Minibinder variants against aspartate 1-decarboxylase

Target, aspartate 1-decarboxylase: MLMNMLRSLLKSKIHRATVTGGDVNYIGSITIDKKLMDLVDLWSGEEVLVVDNTNGERLVTYAIEGEENSGVIFMNGAAAHKIKKGDSITIIAFAQSETRIKSKVILVGKDNKFVNFLGE

Starting minibinder: GLEEVTLLHIEDDLIDQEVEAYNIVEKDGKTYKLVAKAILKGDTLKVVASVIDENGKEWKKEAVKKNVKLDKDVKVTITLDGNIFKVKLEQ

Backbone model:
Amino acid sequence: MLMNMLRSLLKSKIHRATVTGGDVNYIGSITIDKKLMDLVDLWSGEEVLVVDNTNGERLVTYAIEGEENSGVIFMNGAAAHKIKKGDSITIIAFAQSETRIKSKVILVGKDNKFVNFLGE
Amino acid sequence: GLEEVTLLHIEDDLIDQEVEAYNIVEKDGKTYKLVAKAILKGDTLKVVASVIDENGKEWKKEAVKKNVKLDKDVKVTITLDGNIFKVKLEQ
């Protein structure tokens, strides 16, 4: 009998975003421009891995929606100790799946505006 | 006409690796898929750019940029105006 295998597969990725601010006194999360979340199929409350390309830190938190088309990427709570305004980050979400899925990966540019999708 | 800009980030660990960037755009009620497939050999970037319309018609063109610098984006400008198809690479 073959067992079904759940795999943690890349679902969503926002590549090389710039952190726009942070506050250690807020409830832990990462606030992300809603347009970017929609482009990568990321829901409010969804778990994300945040990798800081500037300083090498990485942490797990959850996403909350920021104002659409604002370019906001804001570190709330303890994450703000490690990931600072101006840092380049990559935001990653995974899905549990028994079958292959097609991820949505975007590159952002100046002011965290959408530029293009990335393949693979 | 249609004009779209795509950015390719060039890193040392991507040498000899094919990368793909794409957009789906709407112009005058029609949908187009714009694709740039790129590979870096040494310091020479080869980009194959294509535009595919709703009917499957494809415009495809190769562009090459020499002396590409690492850790800088390469801007790929894809222009389709009538049957005039242009691809420009800038860093």
């Amino acid at each position: 009998m073959l067992m079904n295998m759940l795999r943690s597969l890349l679902k969503s990725k926002i590549h090389r975003a710039t952190v726009t601010g942070g506050d250690v006194n807020y409830i832990g999360s990462i606030t992300i421009d809603k347009k970017l979340m929609d482009l990568v199929d990321l829901w409010s409350g969804e778990e994300v891995l945040v990798v800081d390309n500037t300083n090498g830190e990485r942490l797990v938190t959850y996403a909350i929606e920021g104002e659409e088309n604002s370019g906001v990427i804001f570190m709330n709570g303890a994450a703000a100790h490690k990931i600072k305004k101006g840092d380049s980050i990559t935001i990653i979400a995974f899905a549990q799946s028994e079958t292959r899925i097609k991820s949505k990966v975007i590159l952002v540019g100046k002011d965290n505006k959408f530029v293009n999708f990335l393949g693979e | 006409g249609l004009e779209e800009v795509t950015l390719l980030h060039i890193e040392d660990d991507l040498i000899d690796q094919e990368v793909e960037a794409y957009n789906i755009v709407e112009k005058d009620g029609k949908t187009y898929k714009l694709v740039a497939k790129a590979i870096l050999k040494g310091d020479t970037l080869k980009v194959v750019a294509s535009v595919i319309d709703e009917n499957g018609k494809e415009w495809k063109k190769e562009a090459v940029k020499k002396n590409v610098k690492l850790d800088k984006d390469v801007k790929v400008t894809i222009t389709l105006d009538g049957n005039i198809f242009k691809v420009k690479l800038e860093q």

The structures and binding effects here are all model predictions, so experiments might show something different.

Changing the binder's A21->T makes for a much worse predicted binder than the parent, meaning the best design so far, here the starting sequence. A21 sits in the binder's second strand and lightly brushes target N116, F117 and L118. With threonine there, the binder can no longer be placed reliably, which suggests too little room for a branched side chain. The parent keeps A21.

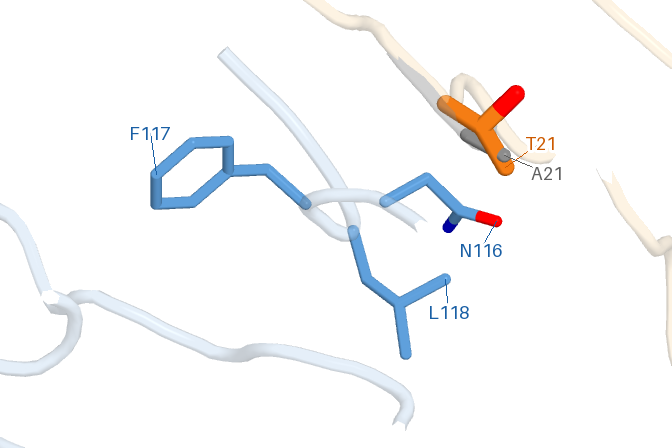
A21->T beside target N116, F117 and L118, with the old side chain in gray, the new one in orange and target residues in blue. These views use one predicted model apiece and draw its polar contacts as dashes; the description keeps to bonds found in a majority of the models.

The variant with E18->R and E20->V is predicted to bind far less strongly. Loop residue E18 has no lasting target contact, while E20, in the second strand, hydrogen bonds backbone to backbone with target G119. The variant has no dependable bound position. Valine could in principle make the same bond, so that contact alone does not explain the result. Neither change is kept.

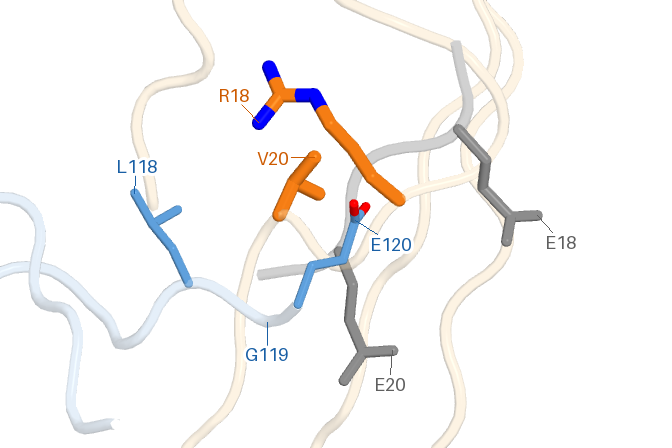
E18->R and E20->V, overlaid on the parent's pose, with target L118, G119 and E120.

For E20->N with A21->E, the expected result is much worse binding. The parent's link to target G119 and light contact with target N116 through L118 give way to an uncertain placement. A long, charged glutamate may fit poorly where alanine lies against the target strand, though its effect cannot be separated from that of E20->N. The parent stands.

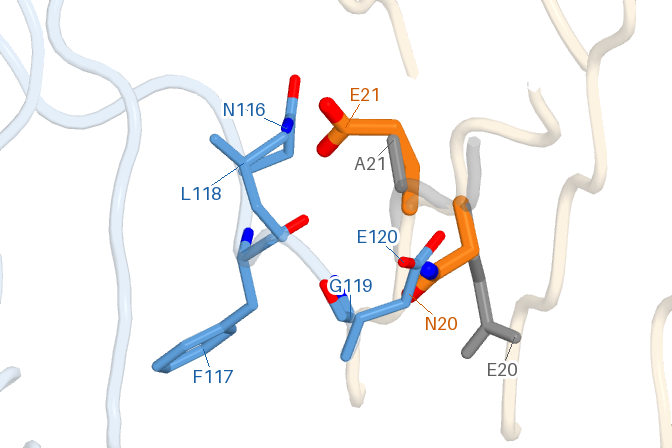
E20->N and A21->E, overlaid on the parent's pose, with target N116 through E120.

After N23->W, modelled binding falls far below the parent's. N23, in the second strand, rests against target F114 and N116 and hydrogen bonds to the backbone of target V115. Tryptophan is much larger and lacks the side-chain amide, which may be why no convincing complex forms. N23 stays.

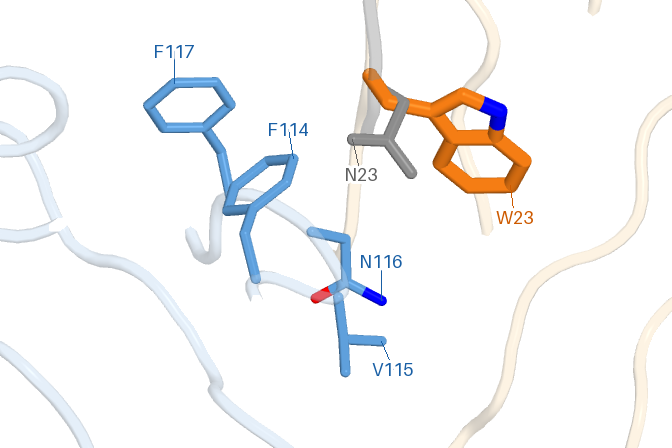
N23->W with target F114, V115, N116 and F117.

The predicted effect of E18->Q and A21->S is reduced target engagement. Position 18 remains out of steady contact, and S21 grazes target N116, F117 and L118 as alanine does. Binder T6 gains a hydrogen bond to target N116 and binder E20 settles against target G119, so the contacts do not account for the decline. Serine may be small enough to preserve the pose yet too polar for the site. Both changes are dropped.

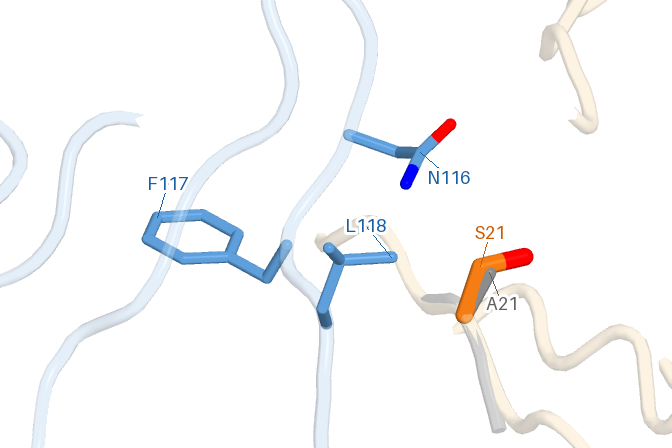
A21->S with target N116, F117 and L118.

Together, E4->L and N23->K make for a much worse binder in the model. E4, in the first strand, has no regular contact with the target, whereas N23 engages target F114, V115 and N116. The variant cannot be positioned with confidence, and losing the asparagine is the more plausible cause. The parent is unchanged.

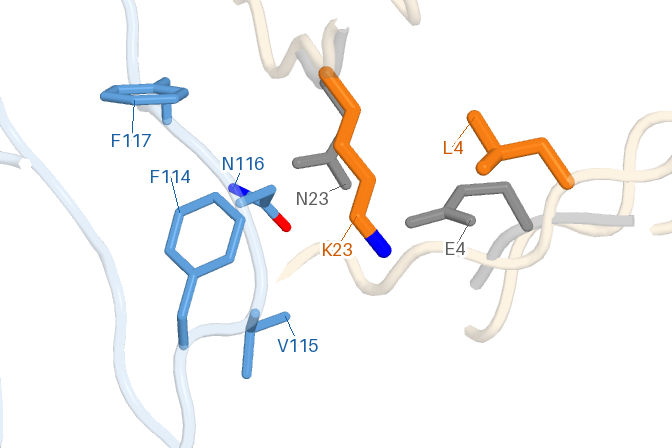
E4->L and N23->K with target F114 through F117.

The E18->R and V19->Y variant is predicted to bind less strongly. Neither the loop position nor its second-strand neighbor holds a target contact before or after, and binder H9 gains packing and a hydrogen bond with target H15. These contacts leave the decline unexplained, and the variant is set aside. Because a pose survives here with R18, E20->V becomes the stronger suspect in the earlier pairing with E18->R.

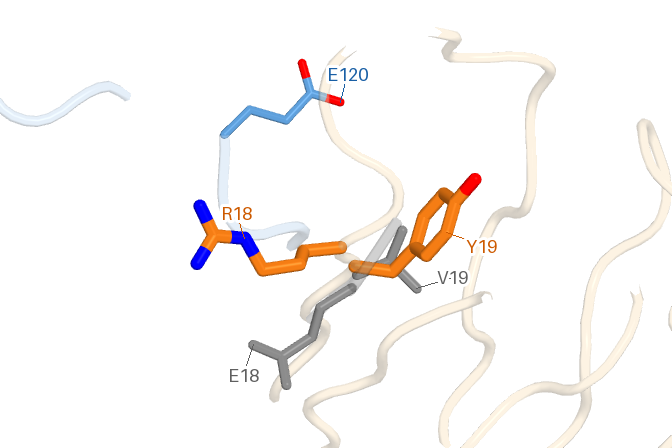
E18->R and V19->Y with target E120.

In short, E18->V with N23->S means much worse predicted binding. The variant has no clear position on the target. E18 has no steady contact to lose, so a reasonable inference is that serine is too short to reproduce the way N23 meets target F114, N116 and the V115 backbone. Neither change carries forward.

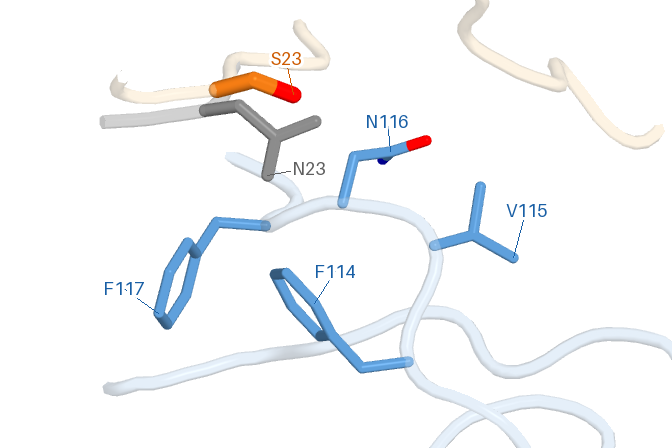
N23->S with target F114 through F117.

With Y22->P and N23->K, computed binding moves sharply downward. Y22, in the second strand, lies against target F117 and pairs with it through backbone hydrogen bonding. Proline has no backbone NH to donate and tends to disrupt strands, while lysine replaces the asparagine next door. Either could explain the loss of a defined complex, and both are discarded.

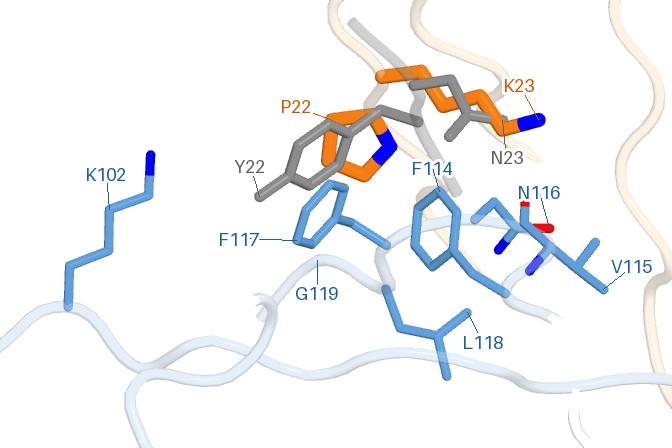
Y22->P and N23->K, overlaid on the parent's pose, with target K102 and F114 through G119.

The expected effect of A21->P and Y22->E is a large loss of target engagement. Both original residues meet the target around F117, and the variant finds no reliable seat. Proline may distort the pairing strand, and glutamate offers no ring to lay against target F117. The parent is retained.

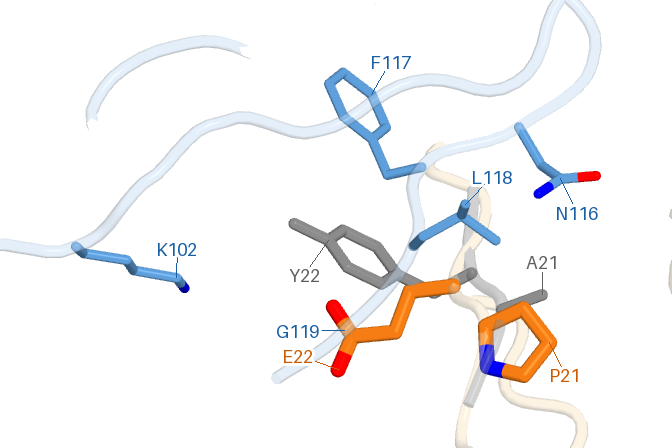
A21->P and Y22->E, overlaid on the parent's pose, with target K102 and N116 through G119.

Combining A21->F and Y22->K makes for a far worse predicted binder. The contacts around target F117 give way to an unresolved pose. Neighboring side chains in a strand point to opposite faces, so a ring at 21 is unlikely to replace the one removed at 22, and it may crowd the target. Neither change is adopted.

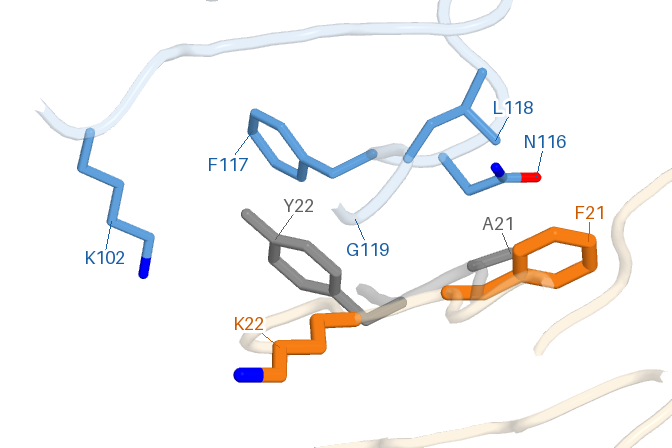
A21->F and Y22->K, overlaid on the parent's pose, with target K102 and N116 through G119.

The variant carrying V19->K and A21->I is expected to bind much less strongly. V19 has no persistent target contact, while A21 sits close to target N116 through L118. The bound position becomes uncertain, as it does with threonine at 21, which again suggests limited room, although K19 may contribute. The starting design remains the parent.

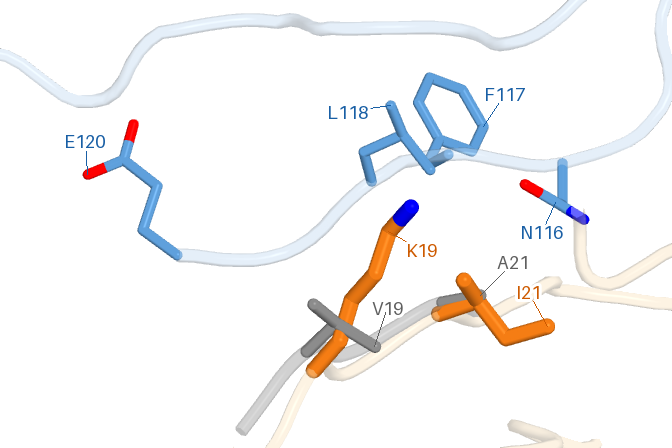
V19->K and A21->I with target N116, F117, L118 and E120.

For H9->F, the predicted result is better binding. H9, in the first strand, leans on target R16, yet F9 makes no steady target contact, so direct contact does not explain the gain. In the F9 design, binder loop residue I10 nestles against target H15, R16 and L107, and binder D73 forms a salt bridge with target R16. Neither belongs to the starting interface, so phenylalanine may act by altering how this region sits. This variant becomes the parent.

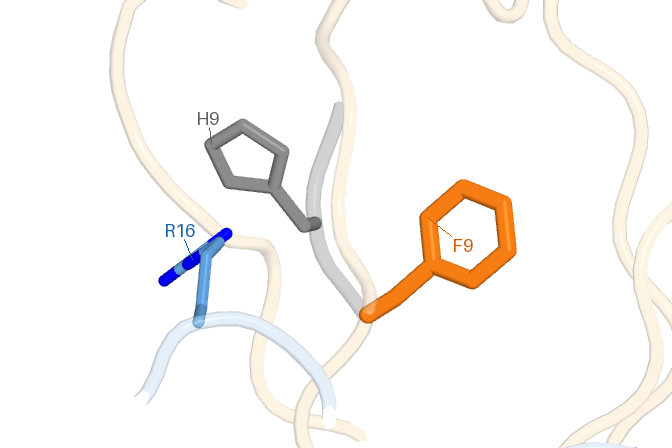
H9->F with target R16.

After Y22->L, modelled binding drops far below that of the new parent. Tyrosine's packing and backbone pairing with target F117 give way to an unreliable placement. Leucine is hydrophobic and can make the same backbone bonds, so this single change suggests that a broad aromatic side chain matters here. The parent keeps Y22.

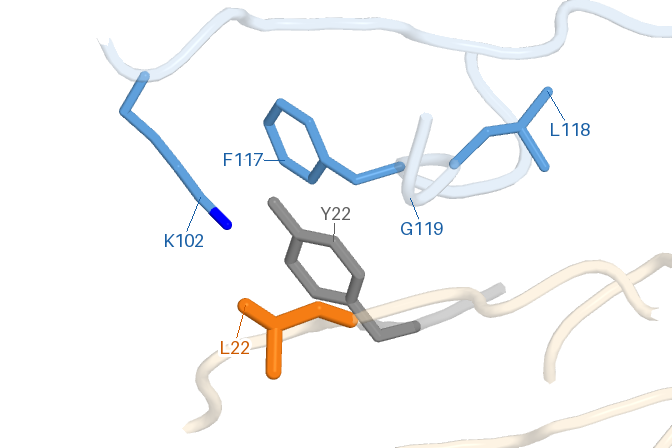
Y22->L with target K102, F117, L118 and G119.

The computed effect of I10->F and K75->E is weaker target engagement. F10 keeps isoleucine's contacts with target R16 and L107 but loses target H15. Position 75, in the sixth strand, has no steady target contact either way. The salt bridge to target R16 passes from binder D73 to binder D13, perhaps because the ring rearranges the loop. Both changes are left behind.

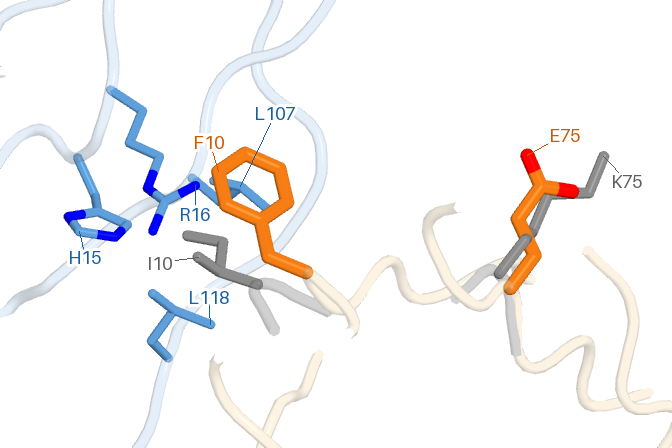
I10->F and K75->E with target H15, R16, L107 and L118.

Together, I10->L and Y22->W make for a better predicted binder. L10 touches target H15, R16 and L107 just as isoleucine does, and W22 retains both the backbone pairing and the packing with target F117. The larger ring may cover that phenylalanine more fully, or leucine may fit the loop better, but neither change is tested alone. Both carry forward into the new parent.

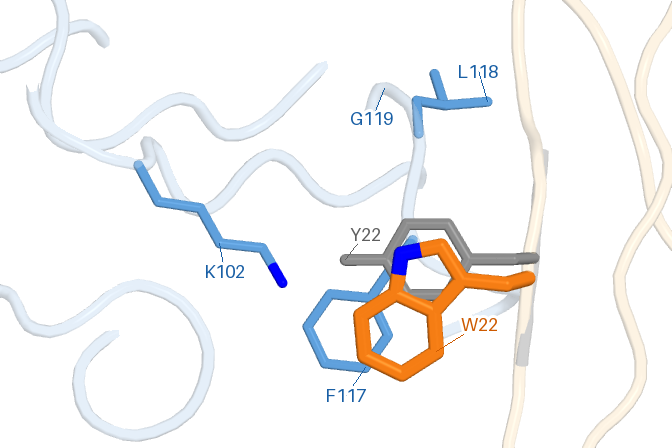
Y22->W with target K102, F117, L118 and G119.

The L10->F variant is predicted to bind less strongly. Phenylalanine again holds target R16 and L107 while losing target H15, and the salt bridge from binder D73 to target R16 again disappears. Binder D12 and D13 gain salt bridges to that arginine, and D13 hydrogen bonds to target H15, apparently without compensating. With the change now isolated, the site appears to suit a branched aliphatic side chain better than a rigid ring. The parent keeps L10.

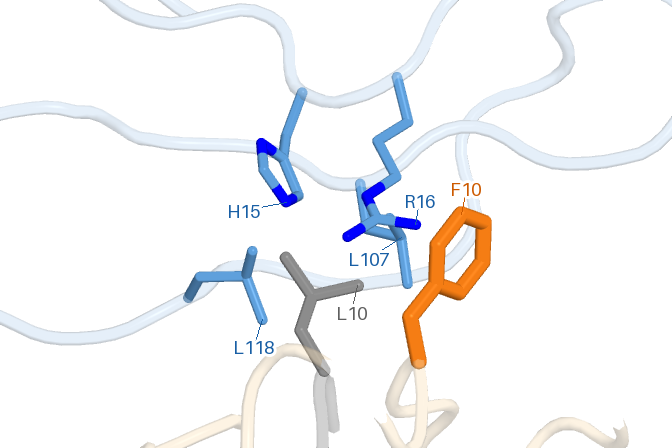
L10->F with target H15, R16, L107 and L118.

In short, L8->V with L10->I means better predicted binding. V8, in the first strand, preserves leucine's packing against target L107 and V115 and its backbone hydrogen bond to target N116. I10 keeps target H15 and L107 and trades target R16 for L118. The pair may fit this hydrophobic patch more closely, though the credit cannot be divided. This variant becomes the parent.

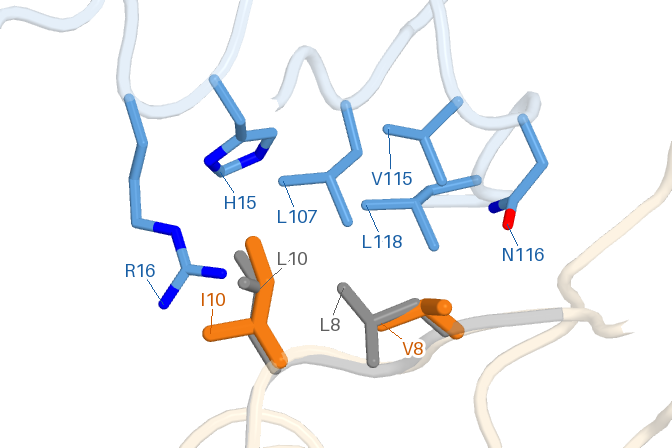
L8->V and L10->I with target H15, R16, L107, V115, N116 and L118.

With L2->T and K27->F, modelled binding stays about level with the parent's. These positions, in the first and second strands, have no stable target contact before or after. Binder I10 loses its packing with target L118, and binder N23 with target N116, at no evident cost. The parent is kept.

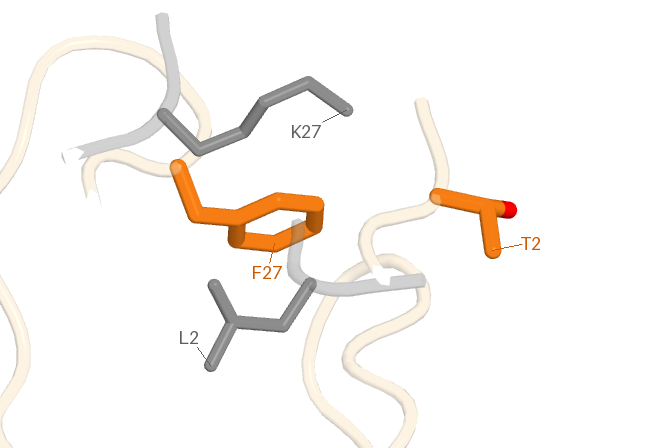
L2->T and K27->F, with the parent overlaid on the variant's pose and no target residue near enough to draw.

The best design overall carries L8->V, H9->F and Y22->W, with position 10 back at its original isoleucine. It is predicted to bind far better than the starting design, and its interface is modelled with confidence.

Final minibinder: GLEEVTLVFIEDDLIDQEVEAWNIVEKDGKTYKLVAKAILKGDTLKVVASVIDENGKEWKKEAVKKNVKLDKDVKVTITLDGNIFKVKLEQ

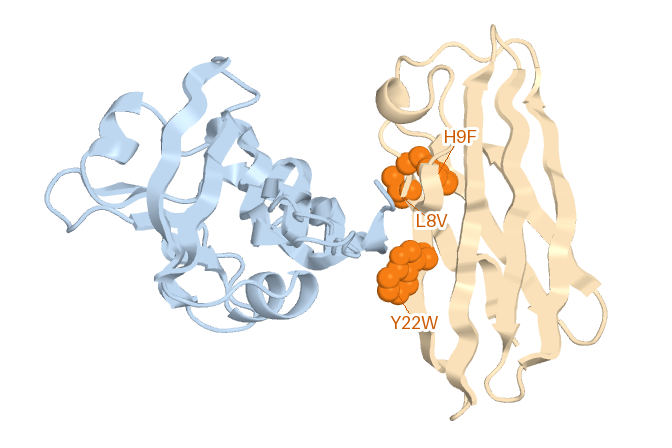
The whole final complex, with the target in pale blue, the binder in pale orange and side chains that differ from the start as orange spheres.

The predictions favor a binder whose second strand pairs with target F114 through G119. Binder E20 and W22 bond backbone to backbone with target G119 and F117, and binder N23 reaches the target V115 backbone while lying against target F114 and N116. Position 22 does best with an aromatic side chain, tyrosine or tryptophan, flanked by a small alanine at 21 and asparagine at 23. Glutamate is the safest choice at 20, although its replacements appear only alongside other changes.

On the first strand and the adjoining loop, the predictions favor aliphatic side chains: L7 against target N116, V8 against target L107 and V115, and I10 against target H15, L107 and L118. L7 and V8 take roles held by T6 and L7 at the start, which suggests that the strand has slid by one residue. Phenylalanine is preferred to histidine at binder position 9 despite having no steady contact, and an acidic loop residue, binder D73, pairs with target R16. The changes to avoid, by these predictions, are anything larger than alanine at 21, a nonaromatic residue at 22, replacement of N23, proline in the pairing strand and phenylalanine at 10.